# Side-chain swaps in a minibinder against a Paenibacillus prophage protein

The target was a prophage protein from Paenibacillus, or possibly one domain of it: MKKRGLTCEIPNERGRFLGDLLQPFDTAAYDWYNGGEEAYFCNEEIITDPLFPNQLFDMDGVVLKDIVENNEYYIIFADLKAFPKGTKVVNVQTYEEYVKSDCQFVLIIVDCVYAAVYCKDQDKLAELYLNAQSQGYSNVQYTTDENDFRTRLSAW

The starting design was an 86-residue minibinder: MIKFRLPTKEEAEKIAREYPEEVKEARKVRDAFQANPDLTKAERQALYQKVFDAFKEAGFEFPEEVVGDNPGAKAAVFQKLAQLAR

Predicted starting complex, target first:
Amino acid sequence: MKKRGLTCEIPNERGRFLGDLLQPFDTAAYDWYNGGEEAYFCNEEIITDPLFPNQLFDMDGVVLKDIVENNEYYIIFADLKAFPKGTKVVNVQTYEEYVKSDCQFVLIIVDCVYAAVYCKDQDKLAELYLNAQSQGYSNVQYTTDENDFRTRLSAW
Amino acid sequence: MIKFRLPTKEEAEKIAREYPEEVKEARKVRDAFQANPDLTKAERQALYQKVFDAFKEAGFEFPEEVVGDNPGAKAAVFQKLAQLAR
């Protein structure tokens, strides 16, 4: 039985939920495709600037880790894909493309609350699953070949 | 510069009490998003707009600073309201 990833519902609140979801993953060790986002820093009561202001689709994982772990923000959409350093960062848009590519990890947030994670490393996926449960997120479920009906790996 | 705020829990609860049918419509759209993860952003925004239009027909006006001119604020308000319509 092969697990593709997991899904869960994060709180519809300001927070650090990208960093919290990624906690077991070695984010800094990868280069990242940023597929675009609607996610904003929070400054007191006001939601203001975009989380990734340069919009470069090839982002160093050290930069990503720093941003998502050290700030408070609000997420509407997020689209992040991890590639081993030294490999080409590409726009992976389908599950088939993900499987055939060097992409190791996908994190998508849509509509403020719906998180989808794909991870090729099965041990790391188990850690990500337990972490999502420990965070208290709702409806934490593994995705498998039998239950995953998503055909696009895009927040857009 | 993008400026908006989330509705407070108290604001959202008041809206759910005063506009229960409109909040039920928000939940139906939320369920449709969950059932069809391949909806495009444009399709999702059209469904959000239908919910907003229902509230306007019922006489509700969202405060400008909650939804303002920020295209994502509708999603944020909508999901908050849908969470209350369980």
């Amino acid at each position: 039985m092969k697990k593709r990833g997991l899904t869960c519902e994060i709180p519809n609140e300001r927070g650090r939920f990208l960093g919290d979801l990624l906690q077991p993953f070695d984010t800094a060790a990868y280069d990242w495709y940023n597929g675009g986002e609607e996610a904003y820093f929070c400054n007191e009561e006001i939601i203001t600037d975009p989380l990734f202001p340069n919009q470069l689709f090839d982002m160093d994982g050290v930069v990503l880790k720093d941003i998502v772990e050290n700030n408070e923000y609000y997420i509407i959409f997020a689209d992040l894909k991890a590639f081993p350093k030294g490999t080409k960062v590409v726009n992976v848009q389908t599950y088939e493309e993900y499987v055939k590519s060097d992409c190791q990890f996908v994190l998508i947030i849509v509509d403020c609350v719906y998180a989808a994670v794909y991870c090729k490393d099965q041990d790391k996926l188990a850690e990500l699953y337990l972490n999502a449960q420990s965070q208290g997120y709702s409806n934490v479920q593994y995705t498998t070949d039998e239950n995953d009906f998503r055909t696009r790996l895009s927040a857009w | 510069m993008i400026k908006f705020r989330l509705p407070t829990k108290e604001e959202a609860e008041k809206i759910a009490r005063e506009y229960p049918e409109e909040v039920k419509e928000a939940r139906k759209v939320r369920d449709a998003f969950q059932a069809n993860p391949d909806l495009t952003k444009a399709e999702r925004q059209a469904l959000y707009q239908k919910v907003f239009d229902a509230f306007k027909e019922a006489g509700f006006e969202f405060p400008e600073e909650v939804v303002g001119d920020n295209p994502g604020a509708k999603a944020a308000v909508f999901q908050k309201l849908a969470q209350l319509a369980r």

The site on the target combined strands, bearing Tyr40, Ile47, Tyr74, Ile76, Phe77 and Tyr114, with loops bearing Asn12, Asp111 and the stretch from Phe149 to Trp156. The binder's N-terminal loop lay against target Tyr40 and Ile47, its Asp38 hydrogen-bonded to target Thr151 and Arg152, and three of its helices converged on target Asp111.

All structures and outcomes described here were predicted by computer, not measured.

## Q79K/K80H

The variant Q79K/K80H ranked worse than the start. In binder helix 4, Gln79 and Lys80 had hydrogen-bonded to the backbones of target Asp111 and Asn12, respectively. Neither replacement kept its bond, which probably contributed to the decline.

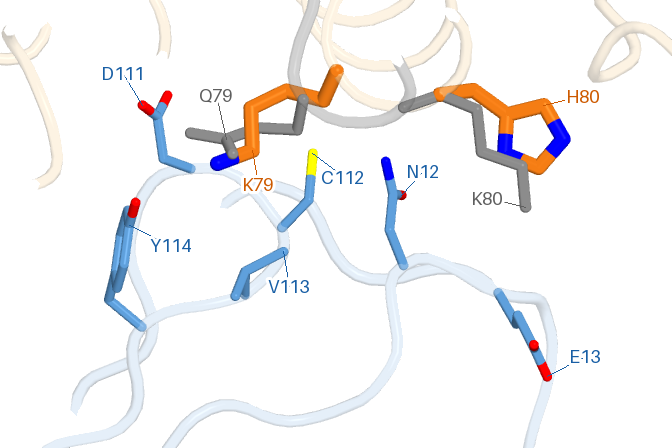
Q79K/K80H near target Asn12, Asp111 and Val113, with old side chains gray, new ones orange and target residues blue. These views use one predicted model apiece and draw its polar contacts as dashes; the text follows the consensus of the predictions, so the two can differ.

## D38N/R44Y

D38N/R44Y ranked better and became the best design so far. In a binder loop, Asn38 added a hydrogen bond to the backbone of target Phe149; an amide can donate to a carbonyl, as a carboxylate cannot. In helix 3, Tyr44 replaced the salt bridge to target Asp111 with a hydrogen bond and packed against target Ile76 and Phe77. Either swap could have supplied the gain.

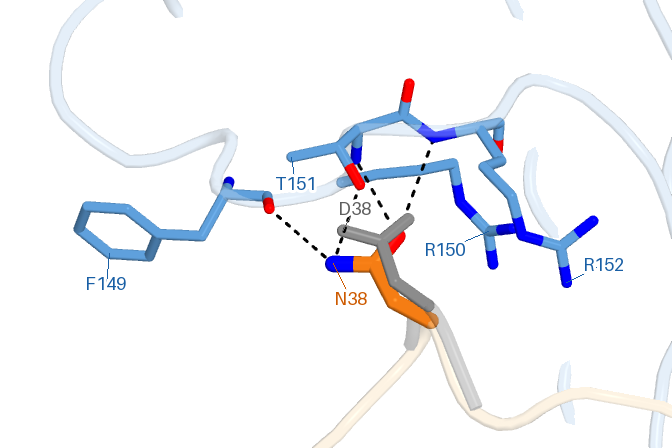
D38N beside the target loop from Phe149 to Arg152.

## K3T/L6N/R30F

K3T/L6N/R30F was predicted to be severely damaging. In the N-terminal loop, Thr3 loosened the contact with target Ile46, and Asn6 exchanged packing on target Tyr74 for a hydrogen bond. Phe30 in helix 2 only grazed the target, as arginine had. Lost nonpolar contact is a plausible cause.

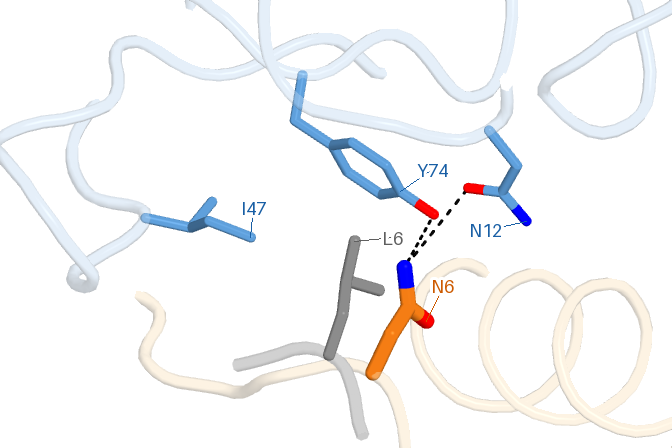
L6N with target Asn12, Ile47 and Tyr74.

## R30V/A76E

R30V/A76E ranked far worse. Binder Val30 stayed peripheral, while Glu76 in helix 4 kept alanine's contact with target Tyr74 but lost that with target Ile76. This largely nonpolar patch may accommodate a larger, charged side chain poorly.

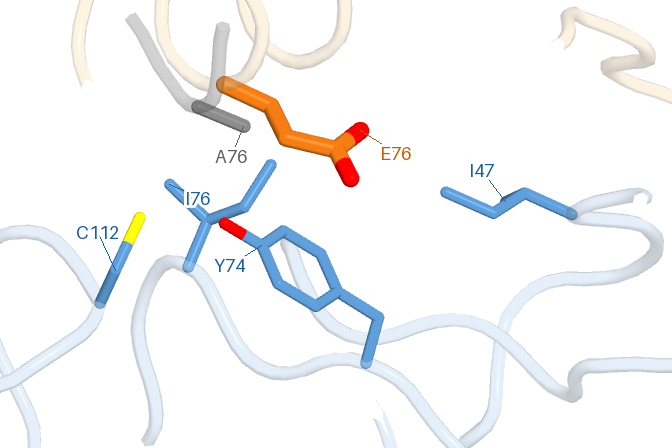
A76E near target Tyr74 and Ile76.

## I2V/F33L

I2V/F33L was predicted to be advantageous, and both swaps were carried forward. Binder Val2 still rested on target Tyr40, and Leu33 in helix 2 still met target Asp111 and Tyr114. Smaller side chains thus served the same partners, but the contacts do not explain the improvement.

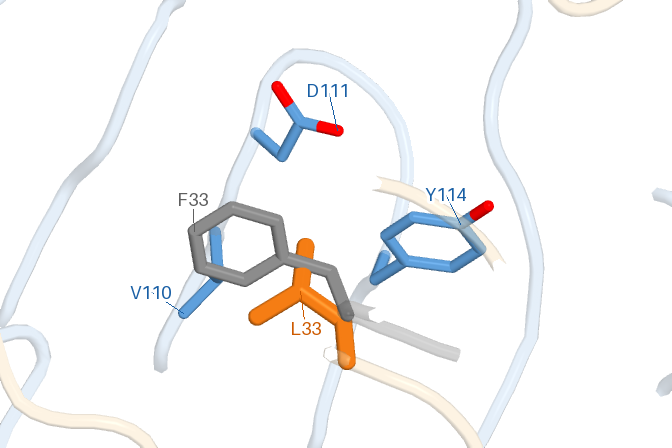
F33L with target Val110, Asp111 and Tyr114.

## G72Q/Q83S

G72Q/Q83S was predicted to be tolerated, ranking about level with the best design so far, and was not kept. In helix 4, Gln72 gained a hydrogen bond to target Glu38 and packing against target Tyr40 and Ile76, while Ser83 had no steady partner. Binder Phe4 lost its contact with target Tyr40, perhaps offsetting the additions.

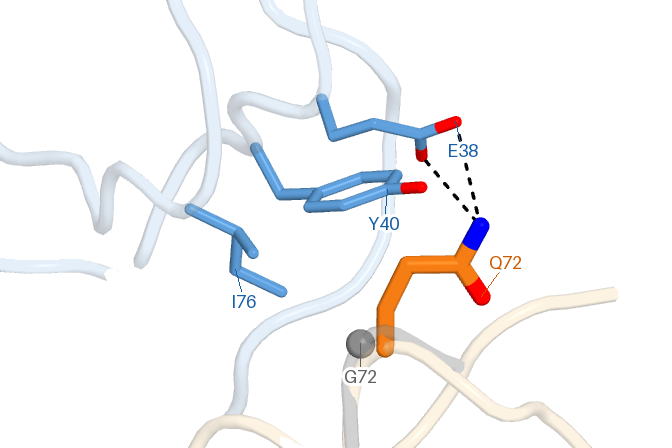
G72Q with target Glu38, Tyr40 and Ile76.

## Y44L/A76I

With Y44L/A76I, the design ranked worse. Binder Leu44 reached target Phe77, and the new isoleucine reached target Ile76, but leucine could not supply tyrosine's hydrogen bond to target Asp111. That carboxylate may need a polar partner at this position.

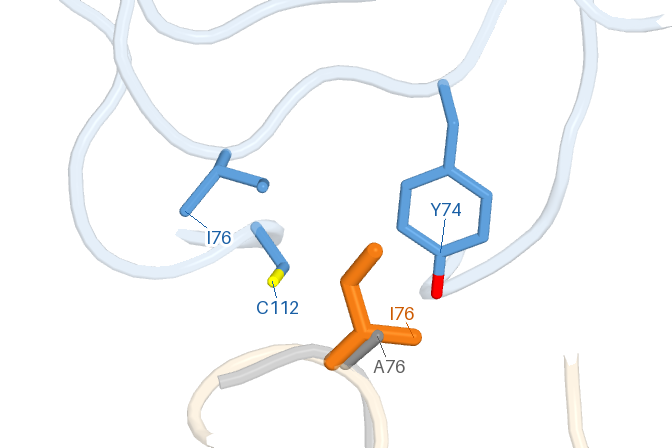
A76I beside target Tyr74, Ile76 and Cys112.

## N38L/K41L/K80Q

N38L/K41L/K80Q ranked far worse, and the binder could not be placed reliably on the target. Its Asn38 had hydrogen-bonded to target Phe149, Thr151 and Arg152, its Lys41 had lain against target Trp156, and its Lys80 had bonded to target Asn12. Leucine cannot reproduce asparagine's side-chain bonds, making N38L a likely contributor.

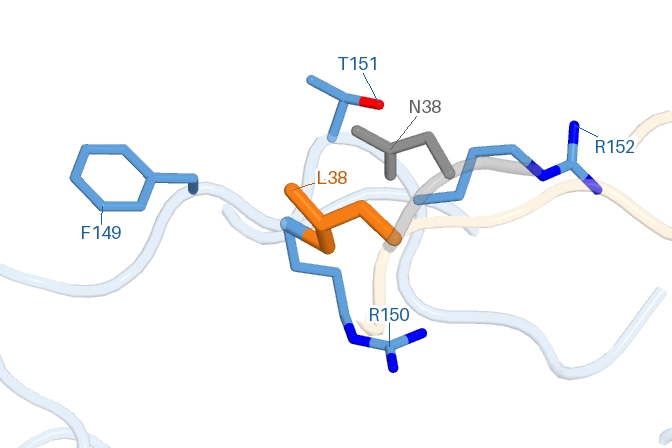
N38L with target Phe149, Arg150, Thr151 and Arg152.

## K3N/R5L/R30S

The swaps K3N/R5L/R30S were predicted to be damaging. All three binder positions had been marginal. Asn3 remained so, but Leu5 packed against target Glu45 and Ile46, and Ser30 hydrogen-bonded to target Asp111 and Tyr114. Although binder Leu33 lost its contact with that tyrosine, the contacts offer no clear explanation.

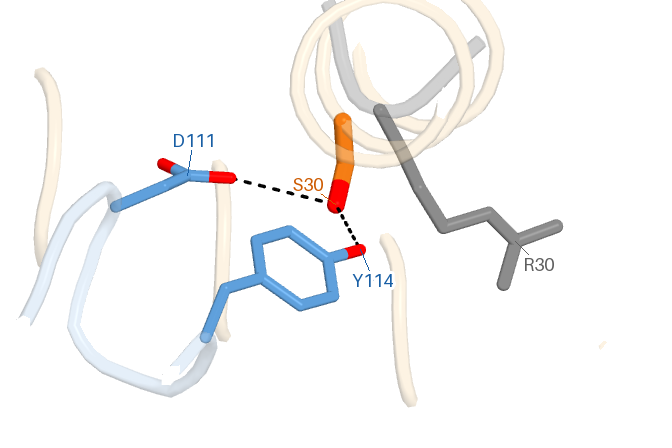
R30S beside target Asp111 and Tyr114.

## R5F/A76M/Q79Y

R5F/A76M/Q79Y ranked worse. Binder Phe5 reached target Ile46, and Met76 spread onto target Ile47 and Ile76. Tyr79 shifted its packing from target Val113 to Ile76 and Cys112, and bonded to target Asn12 through its backbone, where glutamine had used its side chain. The extra bulk may have fitted poorly despite touching more of the target.

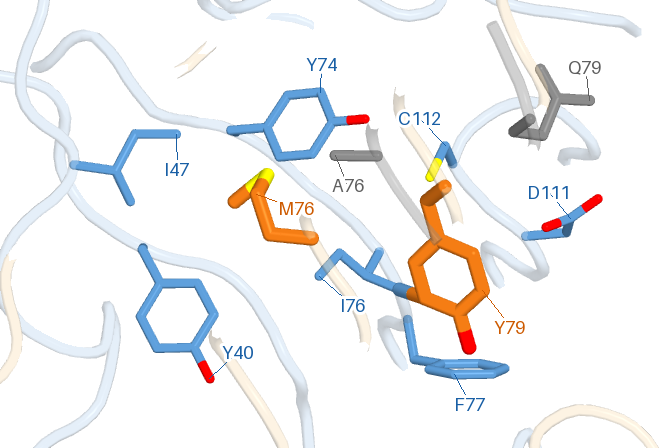
Q79Y and A76M near target Ile47, Tyr74, Ile76 and Cys112.

## K3A/T40Y

Severe damage was predicted for K3A/T40Y, which gave no dependable model of the complex. Binder Lys3 had only brushed target Ile47, as Thr40 had target Arg152 and Trp156. Such light contacts from the two loop residues leave the result unexplained.

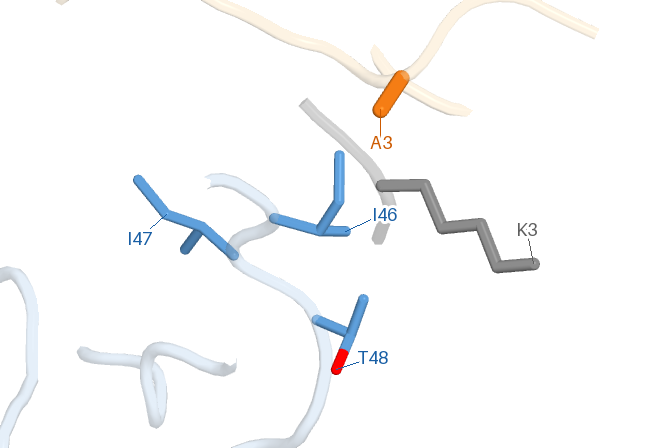
K3A near target Ile46, Ile47 and Thr48, with the variant laid onto the earlier design's pose.

## N38M/Q79W

N38M/Q79W ranked far worse, and its placement on the target was uncertain. The swaps removed two binder amides, one bonded to the target loop around Thr151 and the other to target Asn12. Large hydrophobic groups were probably poor substitutes at one or both sites.

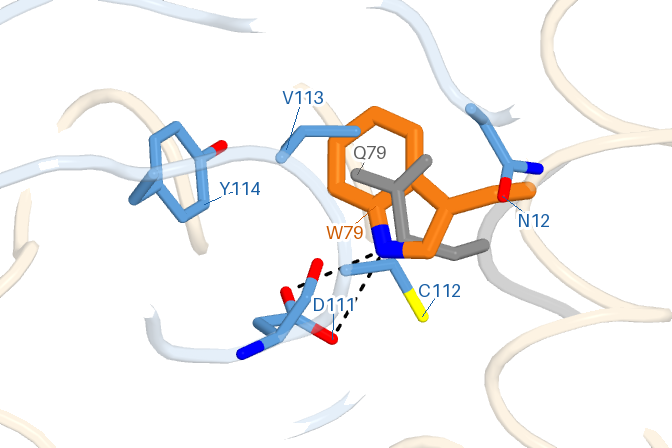
Q79W with target Asn12, Asp111, Cys112 and Val113.

## F4W/N38H

The variant F4W/N38H ranked worse. Binder Trp4 preserved the backbone pairing with target Ile47 but moved its packing from target Tyr40 to Tyr74. His38 lay against target Arg150 to Arg152 without any of asparagine's hydrogen bonds, suggesting that this loop requires a particular geometry as well as polarity.

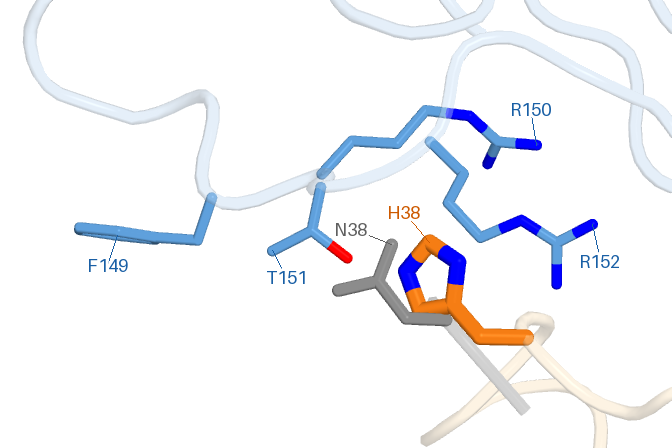
N38H beside target residues Phe149 to Arg152.

## R5M/K41G

R5M/K41G was predicted to be highly damaging. Binder Met5, like arginine, scarcely met target Glu45. In helix 3, Gly41 gained a backbone hydrogen bond to target Ala155 but had no side chain to lay against target Trp156. That loss, glycine's tendency to destabilize helices and the broken pairing of binder Phe4 with target Ile47 may all have mattered.

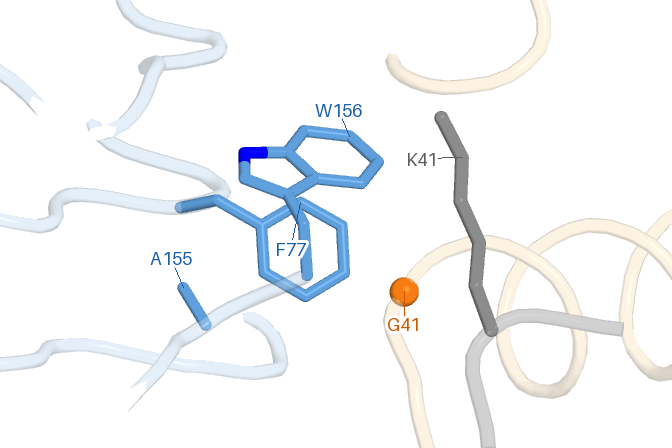
K41G with target Phe77, Ala155 and Trp156.

## L33R/K41V

With L33R/K41V, the design ranked far worse. Binder Arg33 kept leucine's partners but brought a positive charge close to target Arg150, while Val41 touched target Phe77 instead of Trp156. Charge repulsion and valine's short reach are both plausible causes.

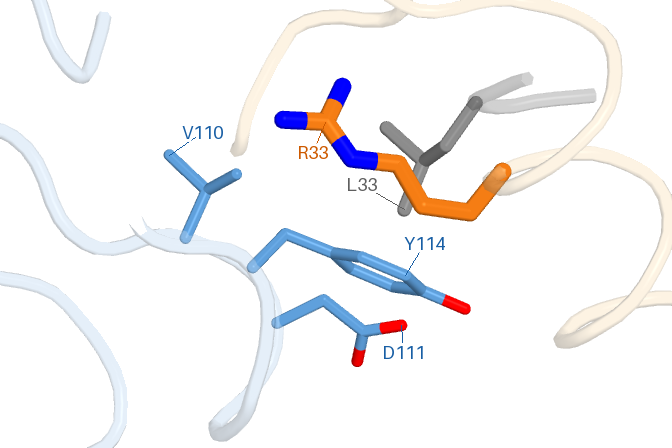
L33R near target Val110, Asp111 and Tyr114.

## K41M/Y44R/Y48I

K41M/Y44R/Y48I, all in helix 3, ranked better and became the best design so far. Binder Met41 spanned target Phe77 and Trp156 and formed a backbone hydrogen bond with the latter. The restored Arg44 regained its salt bridge to target Asp111 and bonded to the backbone of target Ala155, while Ile48 gave up tyrosine's bond to that aspartate. A flexible nonpolar chain suits aromatic rings, and arginine complements a carboxylate, though no swap was tested alone.

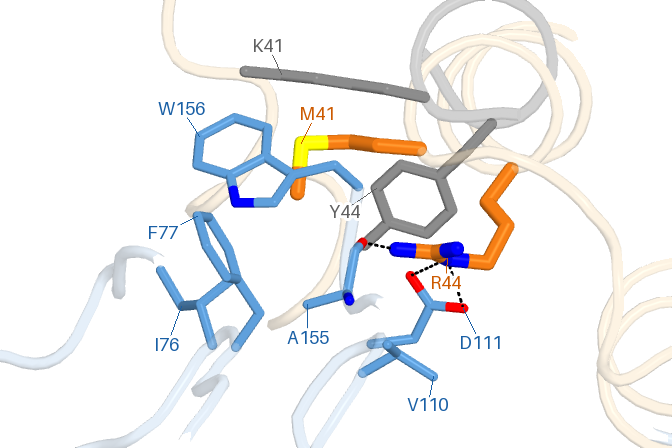
Y44R and K41M with target Phe77, Asp111, Ala155 and Trp156.

## M1G/Q79N

M1G/Q79N was predicted to be damaging. Binder Gly1 lost methionine's packing against target Asp49. Asn79 kept the hydrogen bond to the backbone of target Asp111 but no longer packed against target Asn12 or Cys112, so glutamine's extra length may matter.

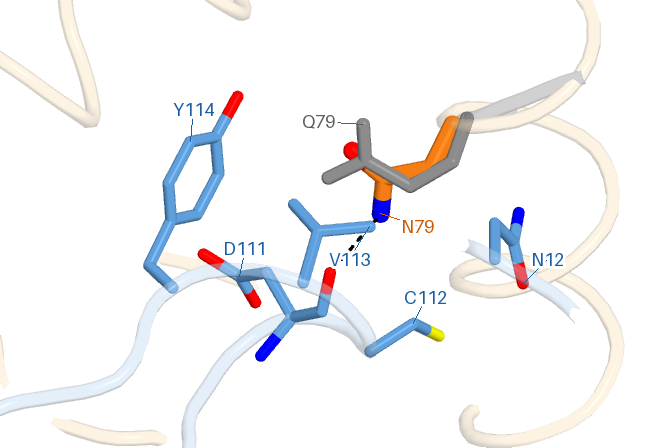
Q79N among target Asn12, Asp111, Cys112 and Val113.

## M1E/Q83P

M1E/Q83P ranked better and was kept. Binder Glu1 lost the packing against target Asp49, and Pro83 had no lasting contact where glutamine had grazed target Asn12. The benefit may have been indirect: binder Lys3 now met target Tyr40, and Lys80 bonded to the backbone of target Asn12.

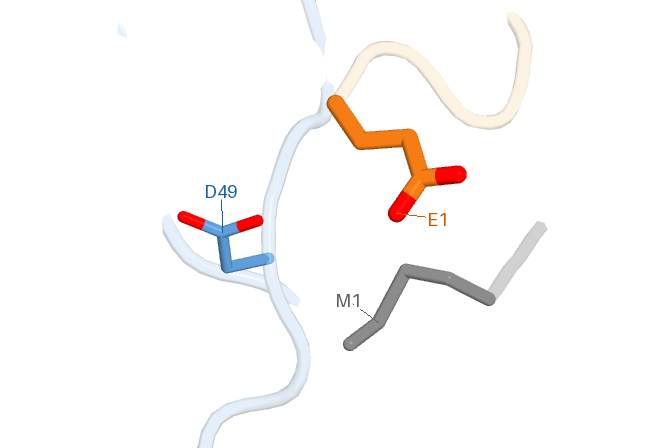
M1E near target Asp49, with the old binder laid onto the new pose.

## The resulting design

The best design overall had this sequence: EVKFRLPTKEEAEKIAREYPEEVKEARKVRDALQANPNLTMAERQALIQKVFDAFKEAGFEFPEEVVGDNPGAKAAVFQKLAPLAR

It ranked far better than the start and had a confidently predicted interface. It carried M1E/I2V/F33L/D38N/K41M/Y48I/Q83P, with position 44 back at arginine.

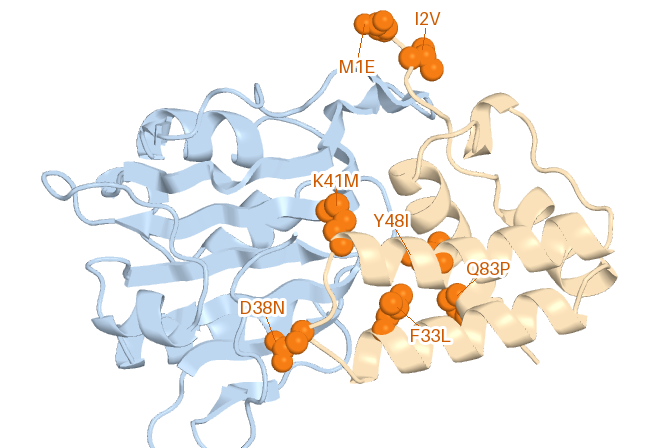
The final complex, with the target pale blue, the binder pale orange and side chains that differ from the start as orange spheres.

## What the target wants from a binder

Because every variant combined swaps, preferences at single positions are inferences. The predictions favor asparagine at binder position 38, bonded to the target backbone at Phe149, Thr151 and Arg152. They favor a long, unbranched side chain such as methionine at 41, against target Phe77 and Trp156, and a polar partner for target Asp111 at 44, where arginine and tyrosine each appeared in an improved design. In helix 4, they favor a small Ala76 against target Tyr74, with Gln79 and Lys80 bonded to the target backbone at Asp111 and Asn12. Nonpolar binder residues at 2, 4 and 6 cover the target strands around Tyr40, Ile47 and Tyr74.

The predictions disfavor hydrophobic or aromatic residues at binder position 38, glycine or branched side chains at 41, larger residues at 76, replacement of Gln79, and a positive charge at 33 near target Arg150. They also caution against adding contacts at the expense of well-placed hydrogen bonds.